# Side-chain replacements in a nanobody against a Streptosporangium XRE-family regulator

A leucine at the end of a short helix near the target's N terminus sits amid side chains from the binder's framework and all three of its CDR loops. The target is a transcriptional regulator with an XRE-family helix-turn-helix domain from Streptosporangium, and the binder is a 122-residue nanobody.

Target sequence: MIDPHIAELLGIDPEAPETRRELRAAERDVRLIEELVRLRRARGLTQAQVAERMSRTQPAVSDFERLGGDPHLSTIRRYALAIGAEVTYVVSELDDPPSGPLEHAGER

Starting nanobody: QVQLQESGGGLVQPGGSLRLSCAASGFTSILEVESWVRQAPGEGREWVSSIFGYSGRTYYADSVKGRFTIARDNVKNTLYLLMDSLKSDDTAVYYCAKIVLSRNFASGTVYWGQGTQVTVSS

A model of the two together, with the target as the first chain:
Amino acid sequence: MIDPHIAELLGIDPEAPETRRELRAAERDVRLIEELVRLRRARGLTQAQVAERMSRTQPAVSDFERLGGDPHLSTIRRYALAIGAEVTYVVSELDDPPSGPLEHAGER
Amino acid sequence: QVQLQESGGGLVQPGGSLRLSCAASGFTSILEVESWVRQAPGEGREWVSSIFGYSGRTYYADSVKGRFTIARDNVKNTLYLLMDSLKSDDTAVYYCAKIVLSRNFASGTVYWGQGTQVTVSS
């Protein structure tokens, strides 16, 4: 899926199954945050209003919306509650799961 | 719109250490990957290391694993490359790059810094 030129600059093999799974997971994480932000905007809430409801600073909410880190699940749930949303999870089996310690893409 | 400025290069003896910095301005994207790429005299560009902004995951070329560490300071909007156990083969101009990915990760816009010279010589 990713442009081969971009993959080269990232140092990843886009054809590796583990790499593709990680990229799809990252894409889902981005879409989750984008959908939450879209709902915040649709409800007319500012980042400052959400921050107040979360007992957080406005910069912290801004960073969350930009994926400025690996947020805890509790942070995601608190943000969702602050904007009047609910996040639900679905877990599925992989067709060919790894059997040993997980490795970062591009580490070998 | 994004501007990148590298610093921290210099002359160092084999076995020495350096820390490169890449200060960014114009942060405007929720999808960023940052990379270090180097180019030795008379050679093509060689990818060195990357960090994914959305996950914090890091990747390293085999030639630098265990010696180099990529890191990011989100408050200062600055990317670092900590280089230890430097060898003469590490001599190159080091560039930082910021890759702003499209939403589906299929494409991206690449922004380059100006480069900083690292010379490892006895």
């Amino acid at each position: 899926m990713i442009d081969p030129h971009i993959a080269e600059l990232l140092g990843i093999d886009p054809e590796a199954p583990e790499t593709r799974r990680e990229l799809r997971a990252a894409e889902r994480d981005v879409r989750l945050i984008e959908e939450l932000v879209r709902l915040r905007r649709a409800r007319g809430l500012t980042q400052a209003q959400v921050a107040e409801r979360m007992s957080r600073t406005q910069p912290a909410v801004s960073d969350f919306e930009r994926l400025g880190g690996d947020p805890h699940l509790s942070t995601i749930r608190r943000y969702a509650l602050a904007i009047g949303a609910e996040v639900t999870y679905v877990v599925s089996e992989l067709d060919d799961p790894p059997s040993g310690p997980l490795e970062h893409a591009g580490e070998r | 719109q994004v501007q990148l400025q590298e610093s921290g290069g210099g002359l160092v003896q084999p076995g020495g250490s350096l820390r490169l910095s890449c200060a960014a301005s114009g942060f405007t994207s929720i999808l960023e990957v940052e990379s270090w790429v180097r180019q030795a005299p008379g050679e093509g560009r060689e990818w060195v290391s990357s960090i994914f902004g959305y996950s914090g995951r890091t990747y390293y070329a085999d030639s630098v694993k265990g010696r180099f560490t990529i890191a990011r300071d989100n408050v200062k909007n600055t990317l670092y490359l900590l280089m230890d156990s430097l060898k003469s083969d590490d001599t190159a101009v080091y560039y930082c790059a910021k890759i702003v990915l499209s939403r589906n990760f299929a494409s991206g816009t690449v922004y380059w810094g100006q480069g900083t010279q690292v010379t490892v010589s006895s």

Numbering is sequential along each chain and follows no antibody scheme. All structures and binding outcomes here come from prediction, and none is measured.

In the starting design, which is the first running best, that leucine, target L10, and its neighbour L9 meet binder V33, S35, W47, S50, F52, I99, V110 and W112. Binder F105 lies against target L23, A26, E27 and V30, while binder R57 and R103 form salt bridges with target E22 and E34, respectively.

(1) F27Y, in CDR1, scores level with the starting design. The phenylalanine rests against target R66, whereas the tyrosine only grazes it. Packing also lapses between binder S50, Y59 and I99 and target L10, I12 and I6, respectively. The added hydroxyl brings no evident advantage, and F27 stays.

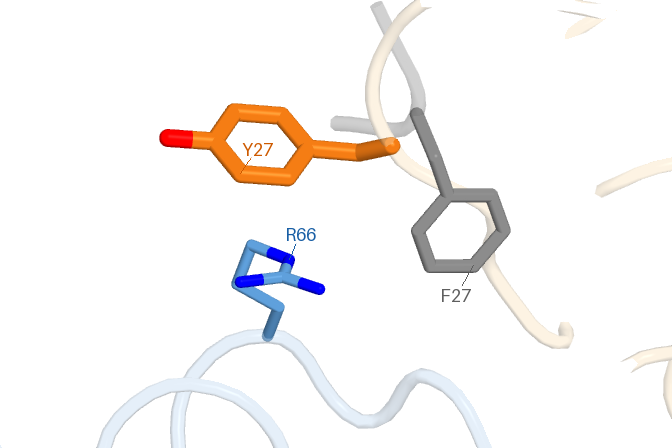
F27Y beside target R66, with the old binder laid onto the new pose, the old side chain in gray, the new one in orange and the target in blue. In every panel, a dashed line is a polar contact in that particular model; the discussion ignores those that don't recur across predictions.

(2) R57H, in CDR2, gives neither a predicted gain nor a loss. Arginine lies against target E22 and pairs with its charge, while histidine offers it a hydrogen bond. The salt bridge therefore appears dispensable, but the running best keeps R57.

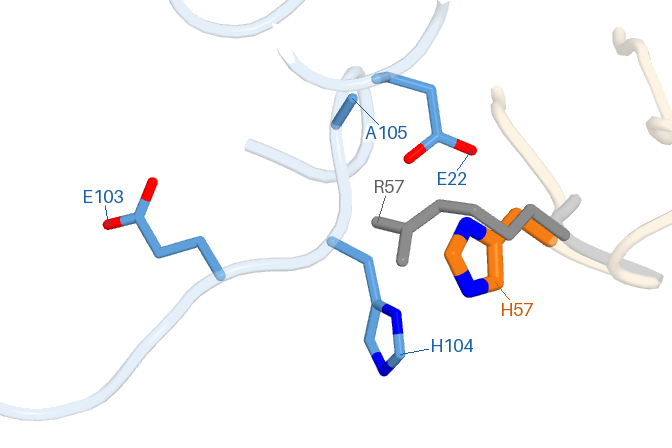
R57H with target E22, E103, H104 and A105.

(3) I30L, in CDR1, scores about the same as the running best and is not kept. Isoleucine touches target R66, and leucine extends this to target V30 and L67. However, binder F27 leaves target R66, and hydrogen bonds from binder Y59 to target E22 and binder A106 to target D3 disappear. These changes may offset one another.

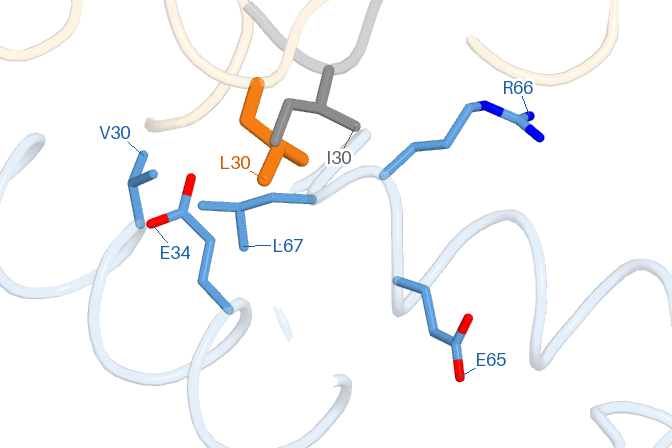
I30L among target V30, E34, R66 and L67.

(4) R57N leaves predicted binding essentially unchanged and is set aside. Asparagine stays against target E22 and substitutes a hydrogen bond for the salt bridge, while binder S50 and Y59 lose packing with target L10 and I12, respectively. As with histidine, a smaller polar partner for the glutamate seems sufficient.

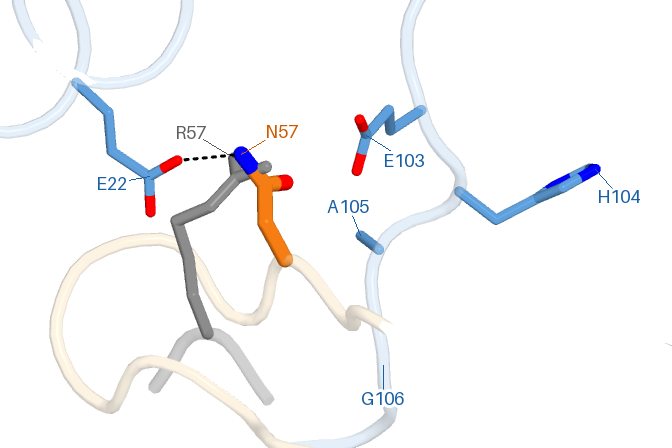
R57N with target E22 and the stretch from E103 to G106.

(5) Y59F, in CDR2, is expected neither to help nor to hurt. Tyrosine donates a hydrogen bond to target E22 and lies against target I12, A105 and G106. Phenylalanine lacks the hydroxyl and merely brushes E22, which suggests that the tyrosine's contacts contribute little overall. The running best is unchanged.

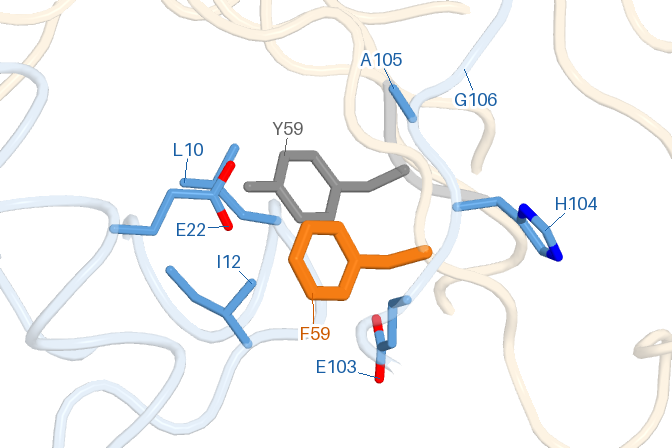
Y59F near target I12, E22, A105 and G106.

(6) S35N, in CDR1, is a predicted loss. Serine forms a hydrogen bond with the backbone of target L9, and the mutant cannot be placed reliably on the target. Asparagine can also donate hydrogen bonds, but it may be too large for this spot beside the leucine pair. S35 is retained.

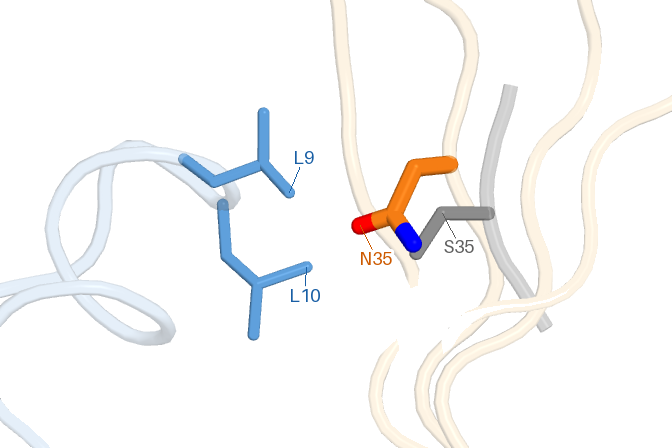
S35N beside target L9 and L10.

(7) N104G, in CDR3, scores on a par with the running best and is not adopted. Asparagine hardly reaches target E27, whereas glycine forms a hydrogen bond to it through the binder's backbone. Binder S50 and Y59 again lose their packing with target L10 and I12, possibly cancelling any benefit.

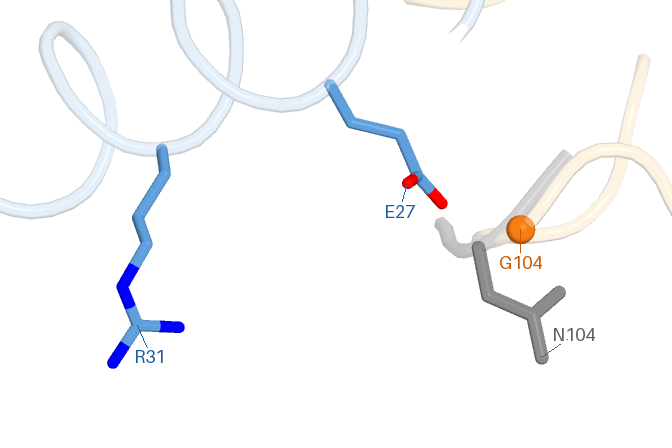
N104G with target E27 and R31.

(8) I30D is predicted to destabilize the complex and is dropped. It removes the isoleucine that leans on target R66, and no dependable pose emerges. Although aspartate could in principle pair with that arginine, a short, charged side chain probably suits the nearby nonpolar target V30 and L67 poorly.

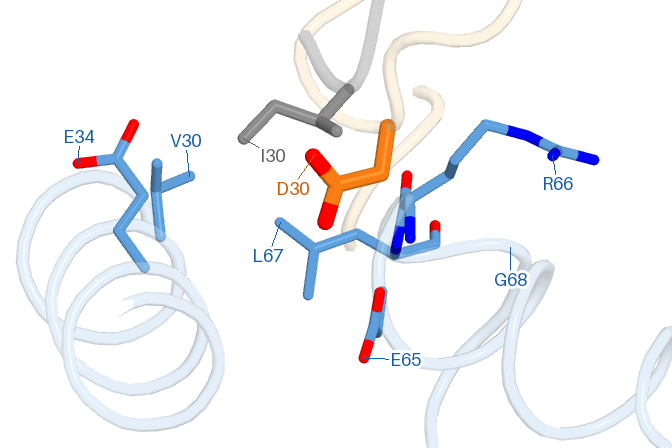
I30D laid onto the earlier design's pose, with target V30, E34, E65, R66 and L67.

(9) I30F is a predicted gain and becomes the running best. Where isoleucine meets target R66, phenylalanine sits against target V30, L67 and D70, and its backbone forms a hydrogen bond with that of L67. Given the neutral result for leucine and the loss for aspartate, the likely advantage is a broad nonpolar ring that covers this patch more fully.

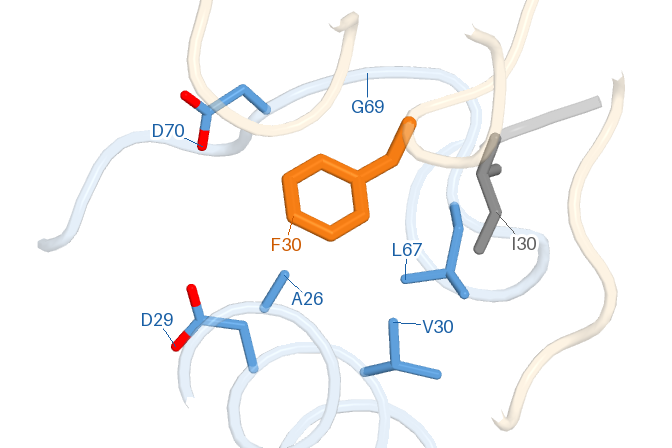
I30F with target V30, L67 and D70, the old binder laid onto the new pose.

(10) S29Y, in CDR1, scores below the running best, which now carries F30. In that design serine forms a hydrogen bond with the backbone of target L67. The mutant's placement is uncertain, but tyrosine holds its hydroxyl much farther out and probably cannot reproduce the bond. S29 stays.

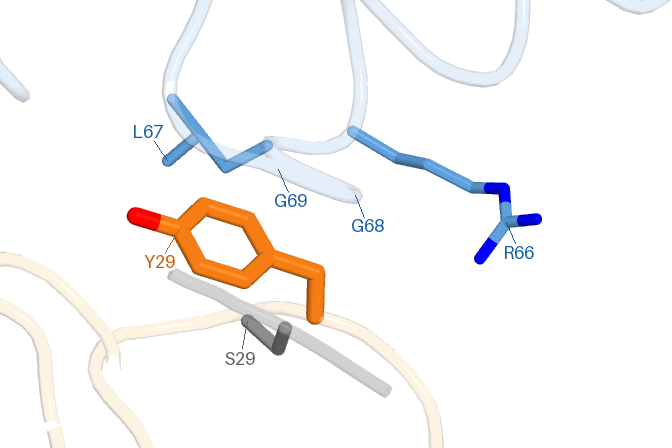
S29Y laid onto the earlier design's pose, beside target R66, L67, G68 and G69.

(11) R57Y is expected to hurt binding and is rejected. In the running best, arginine only skims target E22 and E103 to A105, while tyrosine presses against target E22 and H104. Binder Y54 gains packing and a hydrogen bond with target D29, but binder F52 leaves target L10 and binder S55 loses its hydrogen bond to E22. Since histidine and asparagine are tolerated in the starting design, the larger ring may be unsettling CDR2.

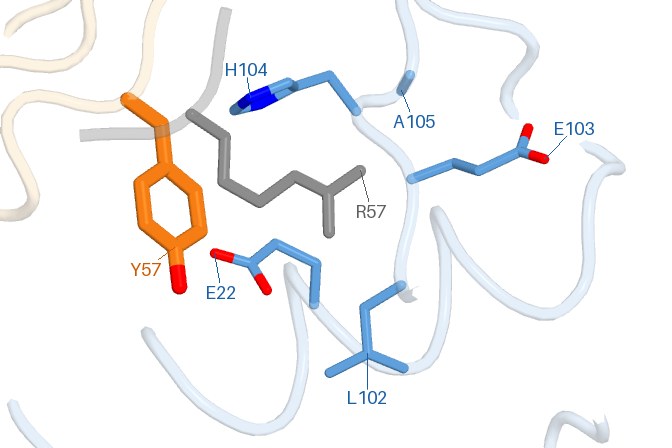
R57Y with target E22, E103, H104 and A105.

(12) L101I, in CDR3, produces a large predicted loss. Leucine makes only glancing contact with target I6 and L10, and the mutant has no trustworthy pose. Such light contacts do not explain the size of the effect. Branching closer to the backbone might alter the loop's shape, and L101 is kept.

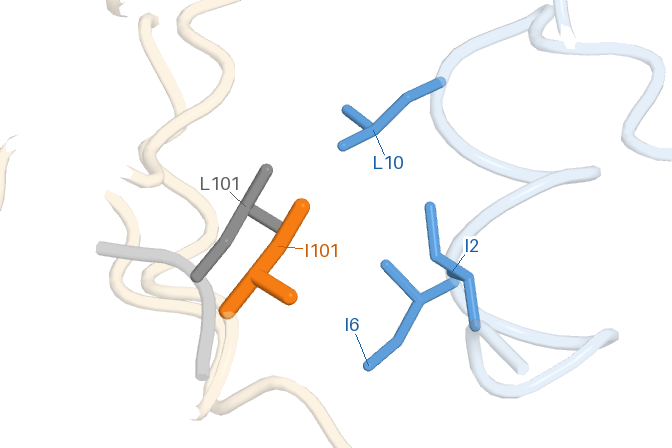
L101I near target I2, I6 and L10.

(13) Y54K, in CDR2, scores below the running best and is discarded. Tyrosine lies on the target helix at E22 and A26, whereas the lysine mutant cannot be positioned with confidence. Despite the acidic residues nearby, a flexible positive side chain seems a poor substitute for the flat ring.

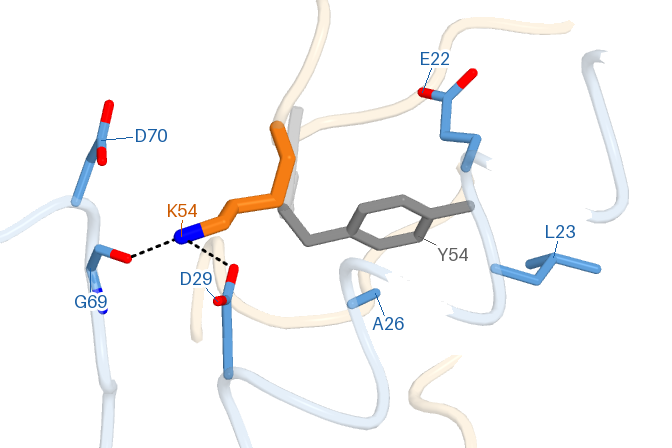
Y54K with target E22, L23, A26 and D29.

(14) F105M, in CDR3, is predicted to destabilize the complex. Phenylalanine spans target L23, A26, E27 and V30 along one helical face, and the mutant's contacts cannot be assigned reliably. Methionine is also nonpolar, so the ring's shape and rigidity probably matter. F105 remains.

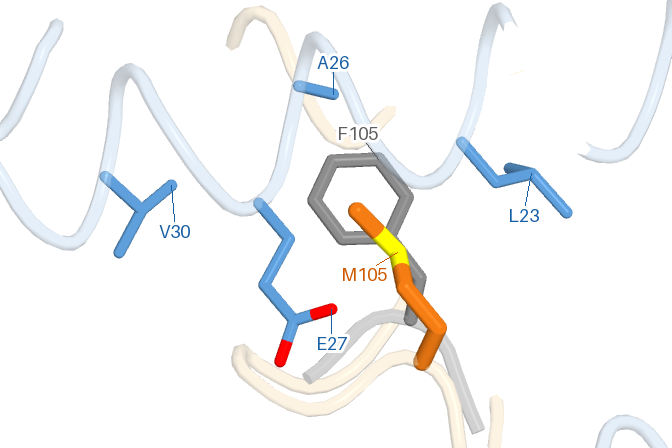
F105M against target L23, A26, E27 and V30.

(15) F30R is a predicted loss, and F30 stays. Arginine forms a salt bridge with target E34 but gives up the packing with target V30, L67 and D70 and the backbone bond to L67. Binder L31 picks up target V30, binder F105 trades V30 for target I2, and binder F52 leaves target L10. The charge pair apparently cannot make up for the ring's fit.

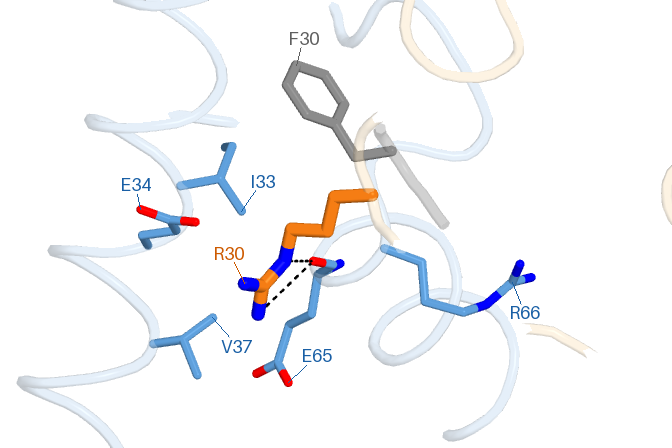
F30R with target I33, E34, V37, E65 and R66, the old binder laid onto the new pose.

(16) S29A scores far below the running best and is not carried forward. Alanine removes the hydroxyl that bonds to the backbone of target L67, and the modelled complex has no well-defined arrangement. Both a smaller and a larger replacement fare worse than serine, which points to that hydrogen bond as the important feature.

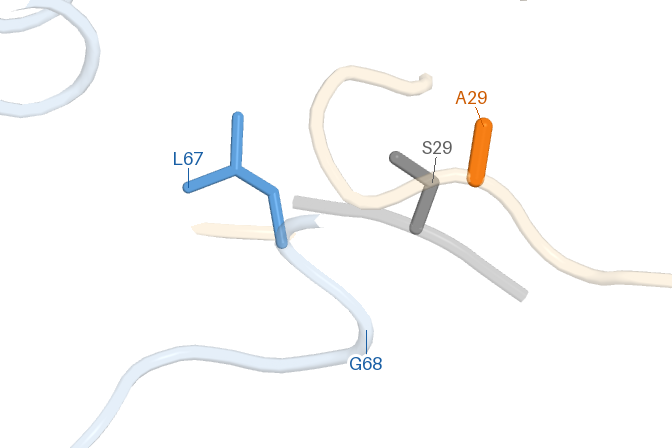
S29A laid onto the earlier design's pose, beside target L67 and G68.

(17) Y59K gives a large predicted gain and becomes the running best. Tyrosine's hydrogen bond to target E22 gives way to lysine resting against target I12. Binder F30 additionally reaches target A26, while binder S50 and S55 lose hydrogen bonds to target L10 and E22, respectively. The slimmer, flexible chain may let the interface settle, and its charge may suit the acidic surroundings. No salt bridge to lysine appears, however, and the contacts do not fully explain the gain.

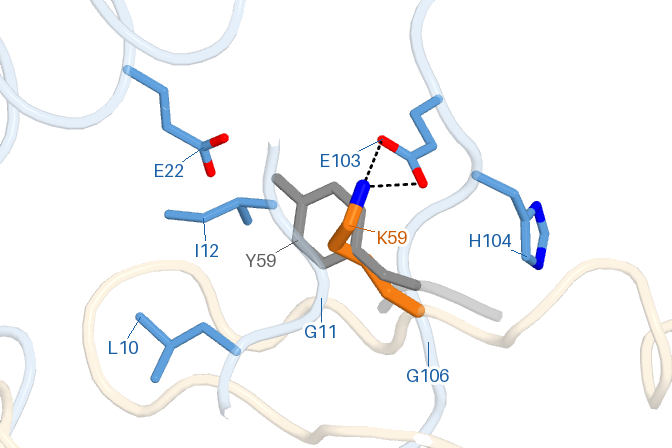
Y59K among target L10, I12, E22 and E103.

The best design overall is I30F+Y59K. It scores far above the starting nanobody, and its interface is predicted with moderate confidence.

Final nanobody: QVQLQESGGGLVQPGGSLRLSCAASGFTSFLEVESWVRQAPGEGREWVSSIFGYSGRTKYADSVKGRFTIARDNVKNTLYLLMDSLKSDDTAVYYCAKIVLSRNFASGTVYWGQGTQVTVSS

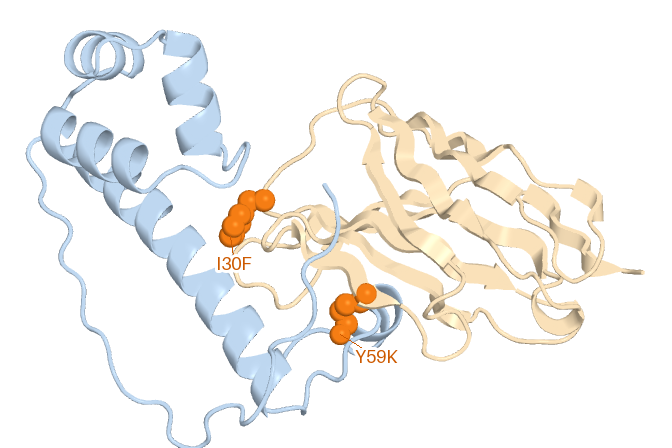
The whole final complex, with the target in pale blue, the binder in pale orange and the I30F+Y59K side chains as orange spheres.

The predictions favor a binder that encloses target L9 and L10 in nonpolar side chains, here V33, W47, F52, I99, L101, V110 and W112. They also favor aromatic rings along the target helix from E22 to V30, supplied by binder Y54, F105 and F30, the last of which bridges to target L67. Serine is preferred at binder positions 29 and 35, probably because a short side chain can hydrogen bond to the target backbone, although only the S35 bond appears in the final model.

Among charged residues, the predictions favor lysine at binder position 59, beside target I12, at least with F30 present. Binder R103 pairs with target E34 but is untested. Binder R57 pairs with target E22 and E103 in the final model, yet histidine and asparagine score about as well in the starting design.

The replacements expected to hurt are a charge at binder position 30, lysine at 54, methionine at 105, tyrosine at 57 or 29, asparagine at 35 and, most severely, alanine at 29 or isoleucine at 101. On this surface, predicted binding seems to depend on side-chain shape, and a new hydrogen bond or salt bridge does not by itself ensure a gain.